# Mutating a nanobody against a fungal AP complex sigma subunit

The nanobody covers a largely hydrophobic surface on the sigma subunit of a fungal AP complex, where beta strands lie beside a helix, with loops and a few charged side chains nearby. All structures and outcomes here are computed predictions, and none comes from an experiment.

Target sequence: MIHAVIIFNTSGVPRLTKFYTPIHRSSQALVRRIYSLISTRTGGLCNFLDAPELEDFLGQKDEGEKLRVVYRSYATLHFVFVVDSAESELGILDLIQACY

Starting nanobody: QVQLVESGGGLVQPRGSLRLSCAASGFTGPILLTSWYRQAPGKEREMVSTILASGSLKNYSDSVKGRFTISRDNAKNTVYLHMNSLKPEDTAVYYCNALGISEDPWGQGTQVTVSS

Predicted complex (target, then binder):
Amino acid sequence: MIHAVIIFNTSGVPRLTKFYTPIHRSSQALVRRIYSLISTRTGGLCNFLDAPELEDFLGQKDEGEKLRVVYRSYATLHFVFVVDSAESELGILDLIQACY
Amino acid sequence: QVQLVESGGGLVQPRGSLRLSCAASGFTGPILLTSWYRQAPGKEREMVSTILASGSLKNYSDSVKGRFTISRDNAKNTVYLHMNSLKPEDTAVYYCNALGISEDPWGQGTQVTVSS
């Protein structure tokens, strides 16, 4: 399931924010949390990560349906998808590649 | 100019089927995902289904799971909603919405009526 699509600049200013499931807390707080997750990752790390700390915003998931952040940084933008499925993260990364 | 055009609505009997189409044109960049929403009289617009442009990830609301299928024809830049086992509760105006890089326009809607 897709929960959110977010596009930031490199300073964490959102250019686009779209939610597809109910959010339990402030959307601004969620966006700031996602930016801090991505901005602290060094080059060479995977373009996706488990993100259990987002459950405070989006609700807890079953063991097999963990929240994940799939992202790609390109030029001055971060393209971010928040999903709760084991479905192909590579398909999301390919989609981000096609945007550029 | 950016445009979404829905089609395929109509009058159908309970347990019948329909296929809705959402044709996109005029986008200056790629479409990231496309969603179907519906709005019954006196109710709020609700999400029905969403599909990524790649087709690899799909959302369905609980009220339509197992009855509706979303699909995409990349060659035609068109998204379909296949509606089966229709119920009177599915009666609504169905809208598509496409999320691009800097735009998320809505279509004008197509009426679906399931006779009771």

Residues are numbered sequentially along each chain, without an antibody numbering scheme. All mutations are in the binder, and each variant is compared with its parent, the best design up to that point.

## L32W + L52N + S54Q

Should L32W + L52N + S54Q be avoided? Yes, predicted binding drops. In the parent, Leu32 of CDR1 rests against the target's Cys99. In CDR2, Leu52 meets target Ile2 and Leu95, and Ser54 grazes Gly91 and Leu95. The variant cannot be placed reliably. A bulky tryptophan or a polar asparagine may suit these greasy spots poorly, but their effects cannot be separated.

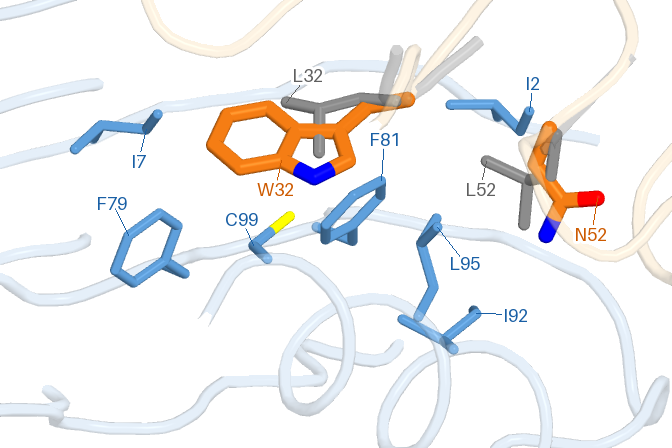
L32W and L52N overlaid on the parent's pose near target Ile2, Leu95 and Cys99, with old side chains gray, new ones orange and target residues blue. Dashes in these pictures mark polar contacts in a single prediction; the text follows the consensus of the predictions, so the two can differ.

## S35G + A53K + S56E

Is binding diminished in the S35G + A53K + S56E variant? Yes, it is predicted to be. The original residues make only glancing contacts: Ser35 with target Tyr20, Ala53 with Leu95, and Ser56 with Ser88, Gly91 and Ile92. No dependable pose emerges, perhaps because long, charged side chains fit badly beside the helix, or because glycine loosens the binder.

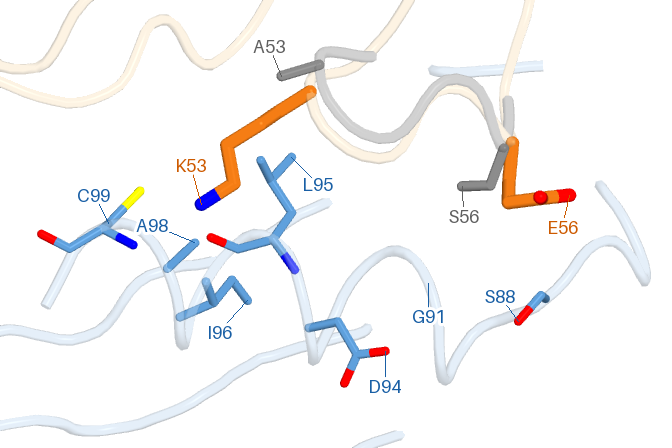
A53K and S56E overlaid on the parent's pose near target Ser88, Gly91 and Leu95.

## L33I

Does the L33I variant bind more tightly than the parent? Yes, it is predicted to. Leu33 in CDR1 lies against the target's Tyr20, and isoleucine keeps that contact while also reaching Ile2. Branching closer to the backbone seems to put the same hydrophobic bulk in a more useful place. This variant becomes the parent.

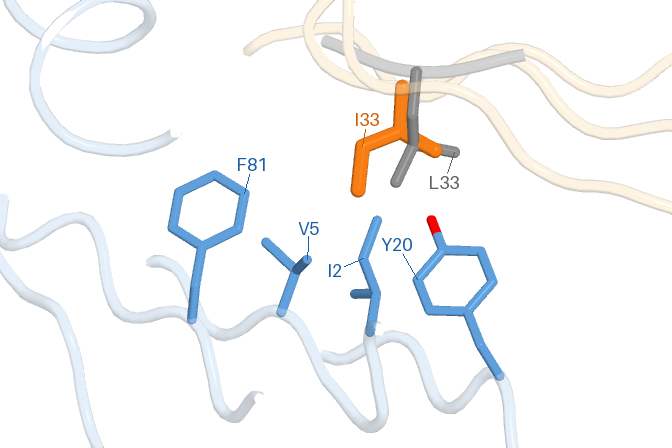
L33I with target Ile2, Val5, Tyr20 and Phe81.

## L32T + N59V

Does L32T + N59V do anything to binding? Yes, it greatly weakens it in the prediction. Threonine shortens the side chain that meets target Cys99. Valine replaces Asn59 of CDR2, which touches target Met1 and Ile2 and hydrogen-bonds to the Ile2 backbone. The variant has no trustworthy pose, and either mutation could be responsible.

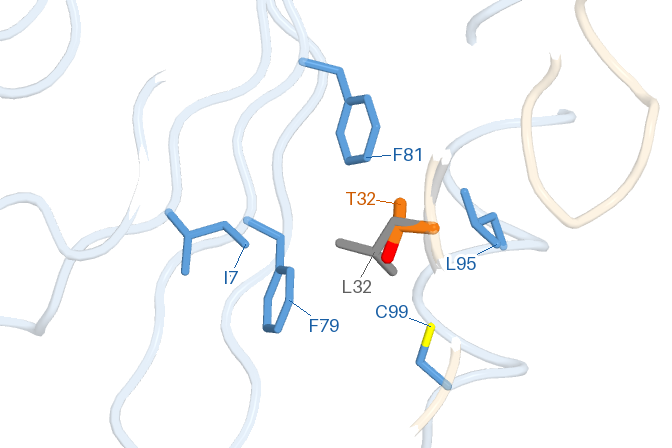
L32T overlaid on the parent's pose near target Phe79, Phe81, Leu95 and Cys99.

## L32D

Does L32D reduce binding? Yes, predicted binding falls sharply. Leucine's contact with target Cys99 gives way to an uncertain pose. This mutation comes alone, so the loss belongs to position 32. The likely reason is that a carboxylate is costly to strip of water and gains little among nonpolar neighbors.

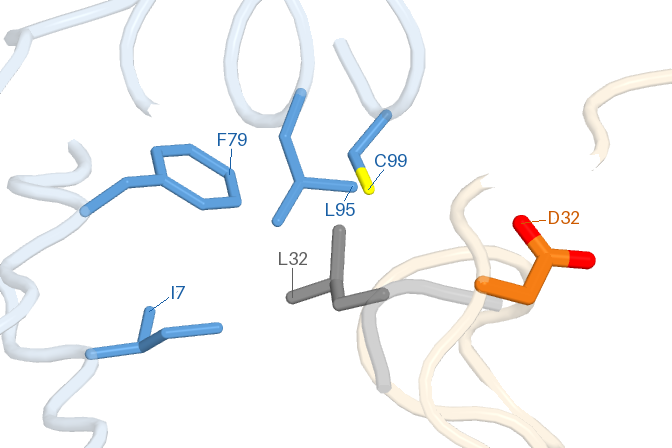
L32D with target Ile7, Phe79, Leu95 and Cys99.

## L57S

Should L57S be avoided? No, it boosts predicted binding. Leu57 in CDR2 leans on target Ile2 and Ser88, whereas serine hydrogen-bonds to Glu87. The gain comes even though the binder's Asn59 loses its hold on target Ile2, backbone hydrogen bond included. A small hydroxyl apparently suits this acidic loop better than a greasy side chain. Ser57 is carried forward.

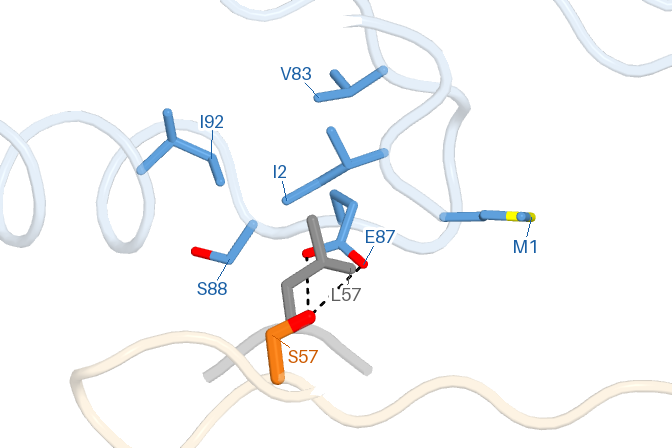
L57S with target Ile2, Glu87 and Ser88.

## G29S + S57G + S102Y

Is binding diminished in the G29S + S57G + S102Y variant? Yes, modelled binding is weaker. Position 29 in CDR1 makes no lasting contact either way. In CDR3, Ser102 brushes target Leu16, and tyrosine brushes Arg15 instead. Gly57 has no hydroxyl to offer target Glu87, and that lost hydrogen bond is the most plausible cause.

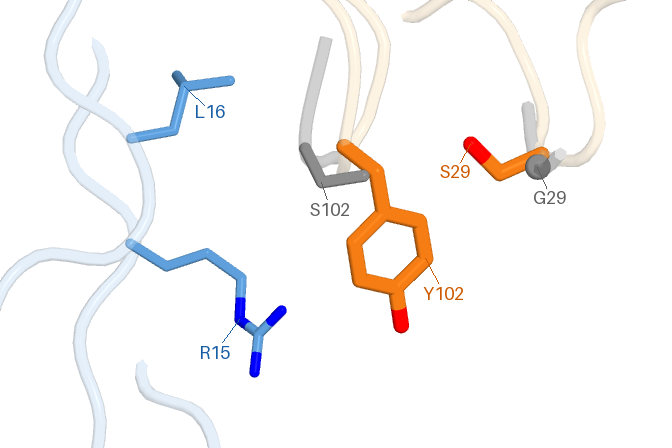
S102Y and G29S with target Arg15 and Leu16.

## S57G + K58P + S102Y

Does the S57G + K58P + S102Y variant bind more tightly than the parent? No, binding is predicted to be weaker. Tyr102 now settles against target Arg15, and neither lysine nor proline at 58 engages the target. Gly57 again forfeits the bond to target Glu87. This strengthens the case for serine, although proline could also strain the CDR2 backbone.

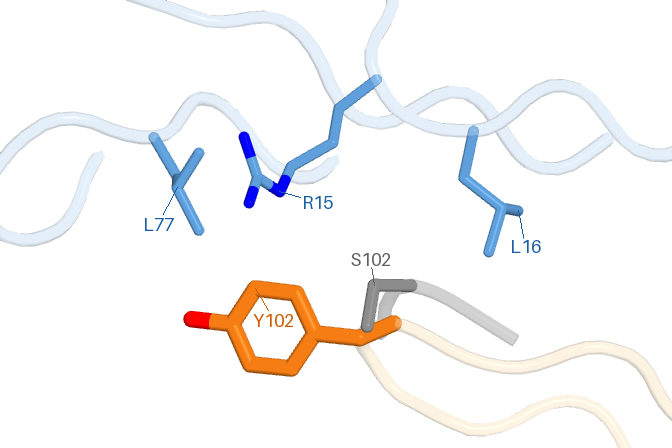
S102Y with target Arg15, Leu16 and Leu77.

## L32Y

Does L32Y do anything to binding? Yes, it weakens predicted binding. Tyrosine keeps leucine's contact with target Cys99 and adds Phe79 and Phe81, so the contacts alone do not explain the result. The rigid ring may crowd the site, or its hydroxyl may be buried without a partner.

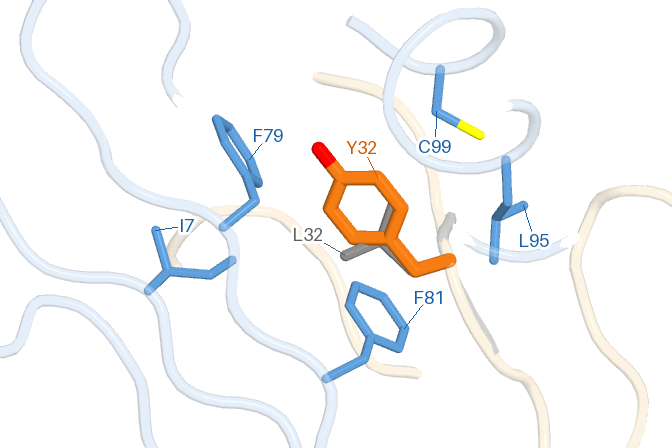
L32Y with target Phe79, Phe81 and Cys99.

## A53S + S54T

Does A53S + S54T reduce binding? No, predicted binding increases. Position 53 only skims target Leu95 before and after, while position 54 goes from a light touch to close contact with it. Threonine's extra methyl group is a plausible source of the gain, though it is not tested alone. Both mutations join the parent.

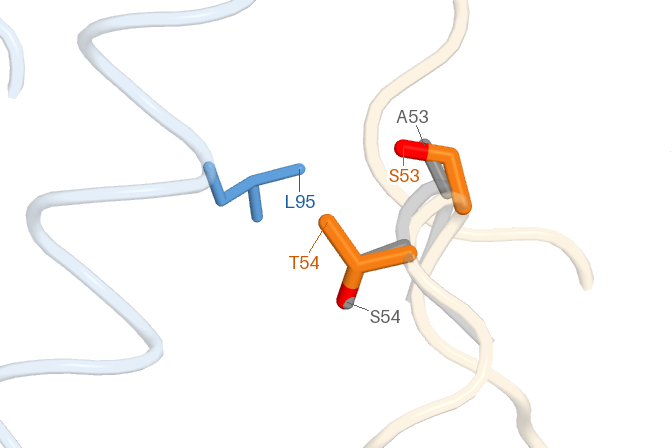
S54T and A53S with target Leu95.

## I31P + T34Y + S102Y

Should I31P + T34Y + S102Y be avoided? No, computed binding improves. Tyr102 lies against target Arg15, which serine only grazes, and aromatic rings often pair well with arginine. Pro31 gains a faint contact with target Cys99, while position 34 still has no steady partner. The binder's Leu32 picks up target Phe81, and its Ile101 lets go of Cys99.

Tyr102 also appears in the weaker Gly57 variants, so it is no guarantee of success, and reshaping of CDR1 may contribute. All three mutations are kept.

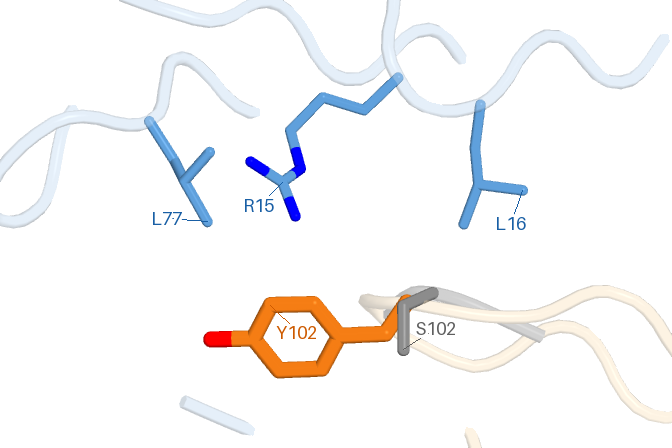
S102Y with target Arg15, Leu16 and Leu77.

## I33T + S53M + N59I

Is binding diminished in the I33T + S53M + N59I variant? Yes, greatly, according to the prediction. Thr33 trades isoleucine's hydrophobic contacts with target Ile2 and Tyr20 for a hydrogen bond to Tyr20. Met53 presses on target Leu95, Ala98 and Cys99, and Ile59 reaches beyond Met1 to Ile2 and Tyr20. However, the binder's Pro30 loses target Cys99 and its Leu32 loses Phe81, suggesting that the new contacts come at the expense of CDR1's fit.

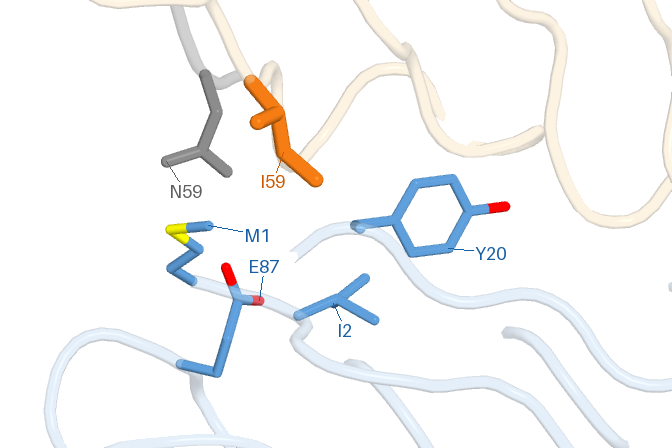
N59I with target Met1, Ile2, Tyr20 and Glu87.

## I33M + L99F + Y102K

Does the I33M + L99F + Y102K variant bind more tightly than the parent? No, predicted binding is far weaker. Met33 still meets target Ile2 and Tyr20. In CDR3, Phe99 keeps leucine's contacts with target Val5, Leu16 and Lys18 and adds Thr17. Lys102 only brushes target Arg15 and Leu16. Replacing the ring beside Arg15 with a like charge may hurt, as may crowding by phenylalanine, but neither is isolated.

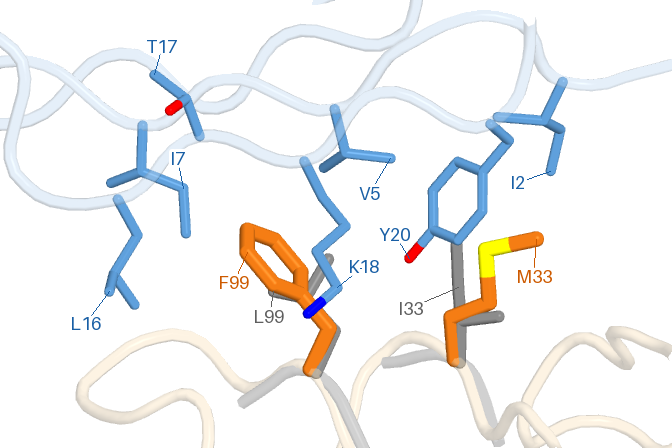
L99F and I33M with target Ile2, Val5, Leu16, Lys18 and Tyr20.

## L32Y + N59M + E103L

Does L32Y + N59M + E103L do anything to binding? Yes, modelled binding weakens. Tyr32 adds target Phe79 and Ile96 to leucine's Phe81, Leu95 and Cys99, but the binder's Thr54 loses Leu95. Position 59 still meets target Met1, and position 103 in CDR3 still grazes Leu16. As with L32Y alone, wider contact brings no benefit, consistent with a ring too large for the space.

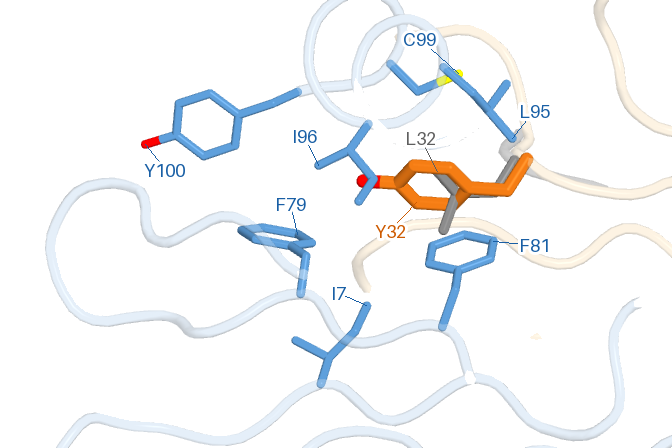
L32Y with target Phe79, Phe81, Leu95, Ile96 and Cys99.

## P30M + N97Y

Does P30M + N97Y reduce binding? Yes, it is predicted to. Met30 in CDR1 keeps proline's contact with target Cys99 and adds a backbone-to-backbone hydrogen bond there. In CDR3, Asn97 hydrogen-bonds to target Lys18, whereas tyrosine merely rests against it.

The binder's Asp104 loses its salt bridge and contact with target Lys18 and meets Leu16 instead, and its Asn59 leaves Met1. A new hydrogen bond from binder Tyr37 to Lys18 does not seem to compensate.

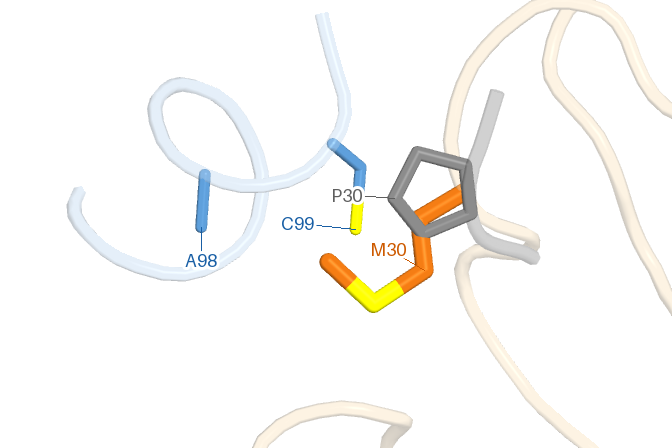
P30M with target Ala98 and Cys99.

## P30E + N97R

Should P30E + N97R be avoided? Yes, predicted binding drops steeply. The parent has Pro30 against target Cys99 and Asn97 bonded to Lys18, but the variant finds no convincing pose. Arginine could repel Lys18, and glutamate would bring a charge to a nonpolar contact, so both are suspects.

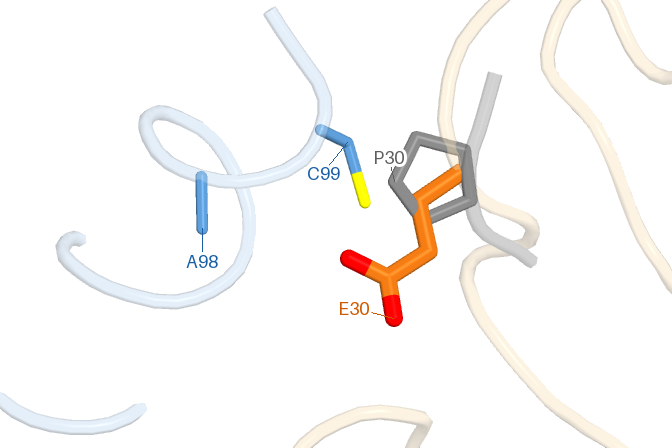
P30E with target Ala98 and Cys99.

## I33W + N59T + N97I

Is binding diminished in the I33W + N59T + N97I variant? Yes, the predicted loss is large. The mutations replace the residues that meet target Ile2 and Tyr20, Met1, and Lys18, respectively, and no reliable pose remains. Tryptophan may be too big for position 33, and isoleucine's side chain cannot hydrogen-bond to lysine, but the blame cannot be divided.

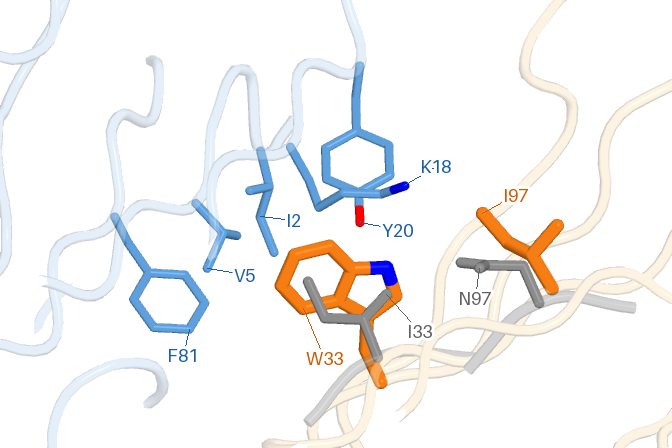
I33W and N97I with target Ile2, Lys18 and Tyr20.

## E103D

Does the E103D variant bind more tightly than the parent? No, predicted binding is essentially unchanged. Glutamate and aspartate carry the same charge and both only skim target Leu16, so the shorter side chain probably matters little. The parent keeps Glu103.

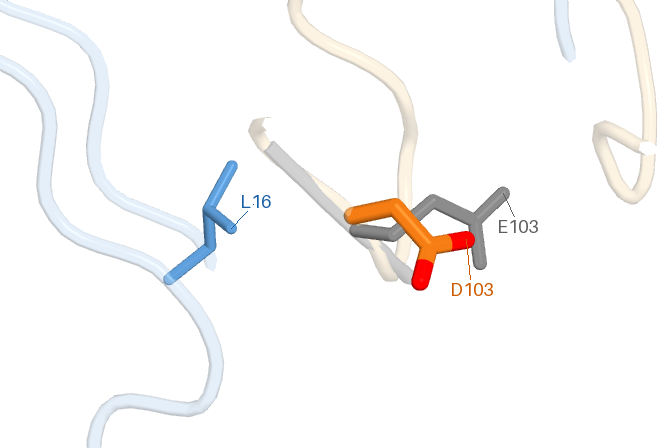
E103D with target Leu16.

## The resulting design

The best design is the one reached with I31P + T34Y + S102Y, which also carries L33I, A53S, S54T and L57S. Its interface is modelled with confidence, and it is predicted to bind far better than the starting nanobody.

Final nanobody: QVQLVESGGGLVQPRGSLRLSCAASGFTGPPLIYSWYRQAPGKEREMVSTILSTGSSKNYSDSVKGRFTISRDNAKNTVYLHMNSLKPEDTAVYYCNALGIYEDPWGQGTQVTVSS

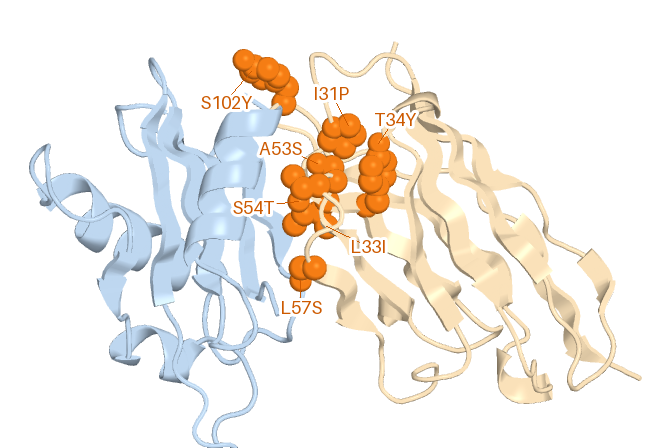
The whole final complex, with the target pale blue, the binder pale orange and side chains that differ from the start as orange spheres.

## What this target wants from a binder

The predictions favor medium-sized aliphatic side chains over the hydrophobic center. Binder Leu32 covers target Phe81, Leu95 and Cys99, and Ile33 covers Ile2 and Tyr20, both choices backed by single mutations. Around them, binder Leu52 meets target Ile2 and Leu95, Leu99 meets Val5, Leu16 and Lys18, and Ile101 meets Phe79 and Tyr100. Smaller residues complete the fit: Pro30 at target Cys99, Thr50 at Tyr20, Thr54 at Leu95 and Asn59 at Met1.

At the target's charged residues, the predictions favor complementary partners. A small hydrogen-bond donor, binder Ser57, suits target Glu87. Neutral, polar Asn97 and acidic Asp104 hold target Lys18. Aromatic Tyr102 lies against target Arg15, although its benefit is never isolated.

The predictions argue most directly against aspartate or tyrosine at binder position 32. Variants that replace Ser57, Ile33 or Asn97, or put a positive charge near target Arg15 or Lys18, also fare worse, always alongside other mutations. Added bulk often makes new contacts while lowering predicted binding, so a close fit that preserves the polar pairings appears to be the better guide.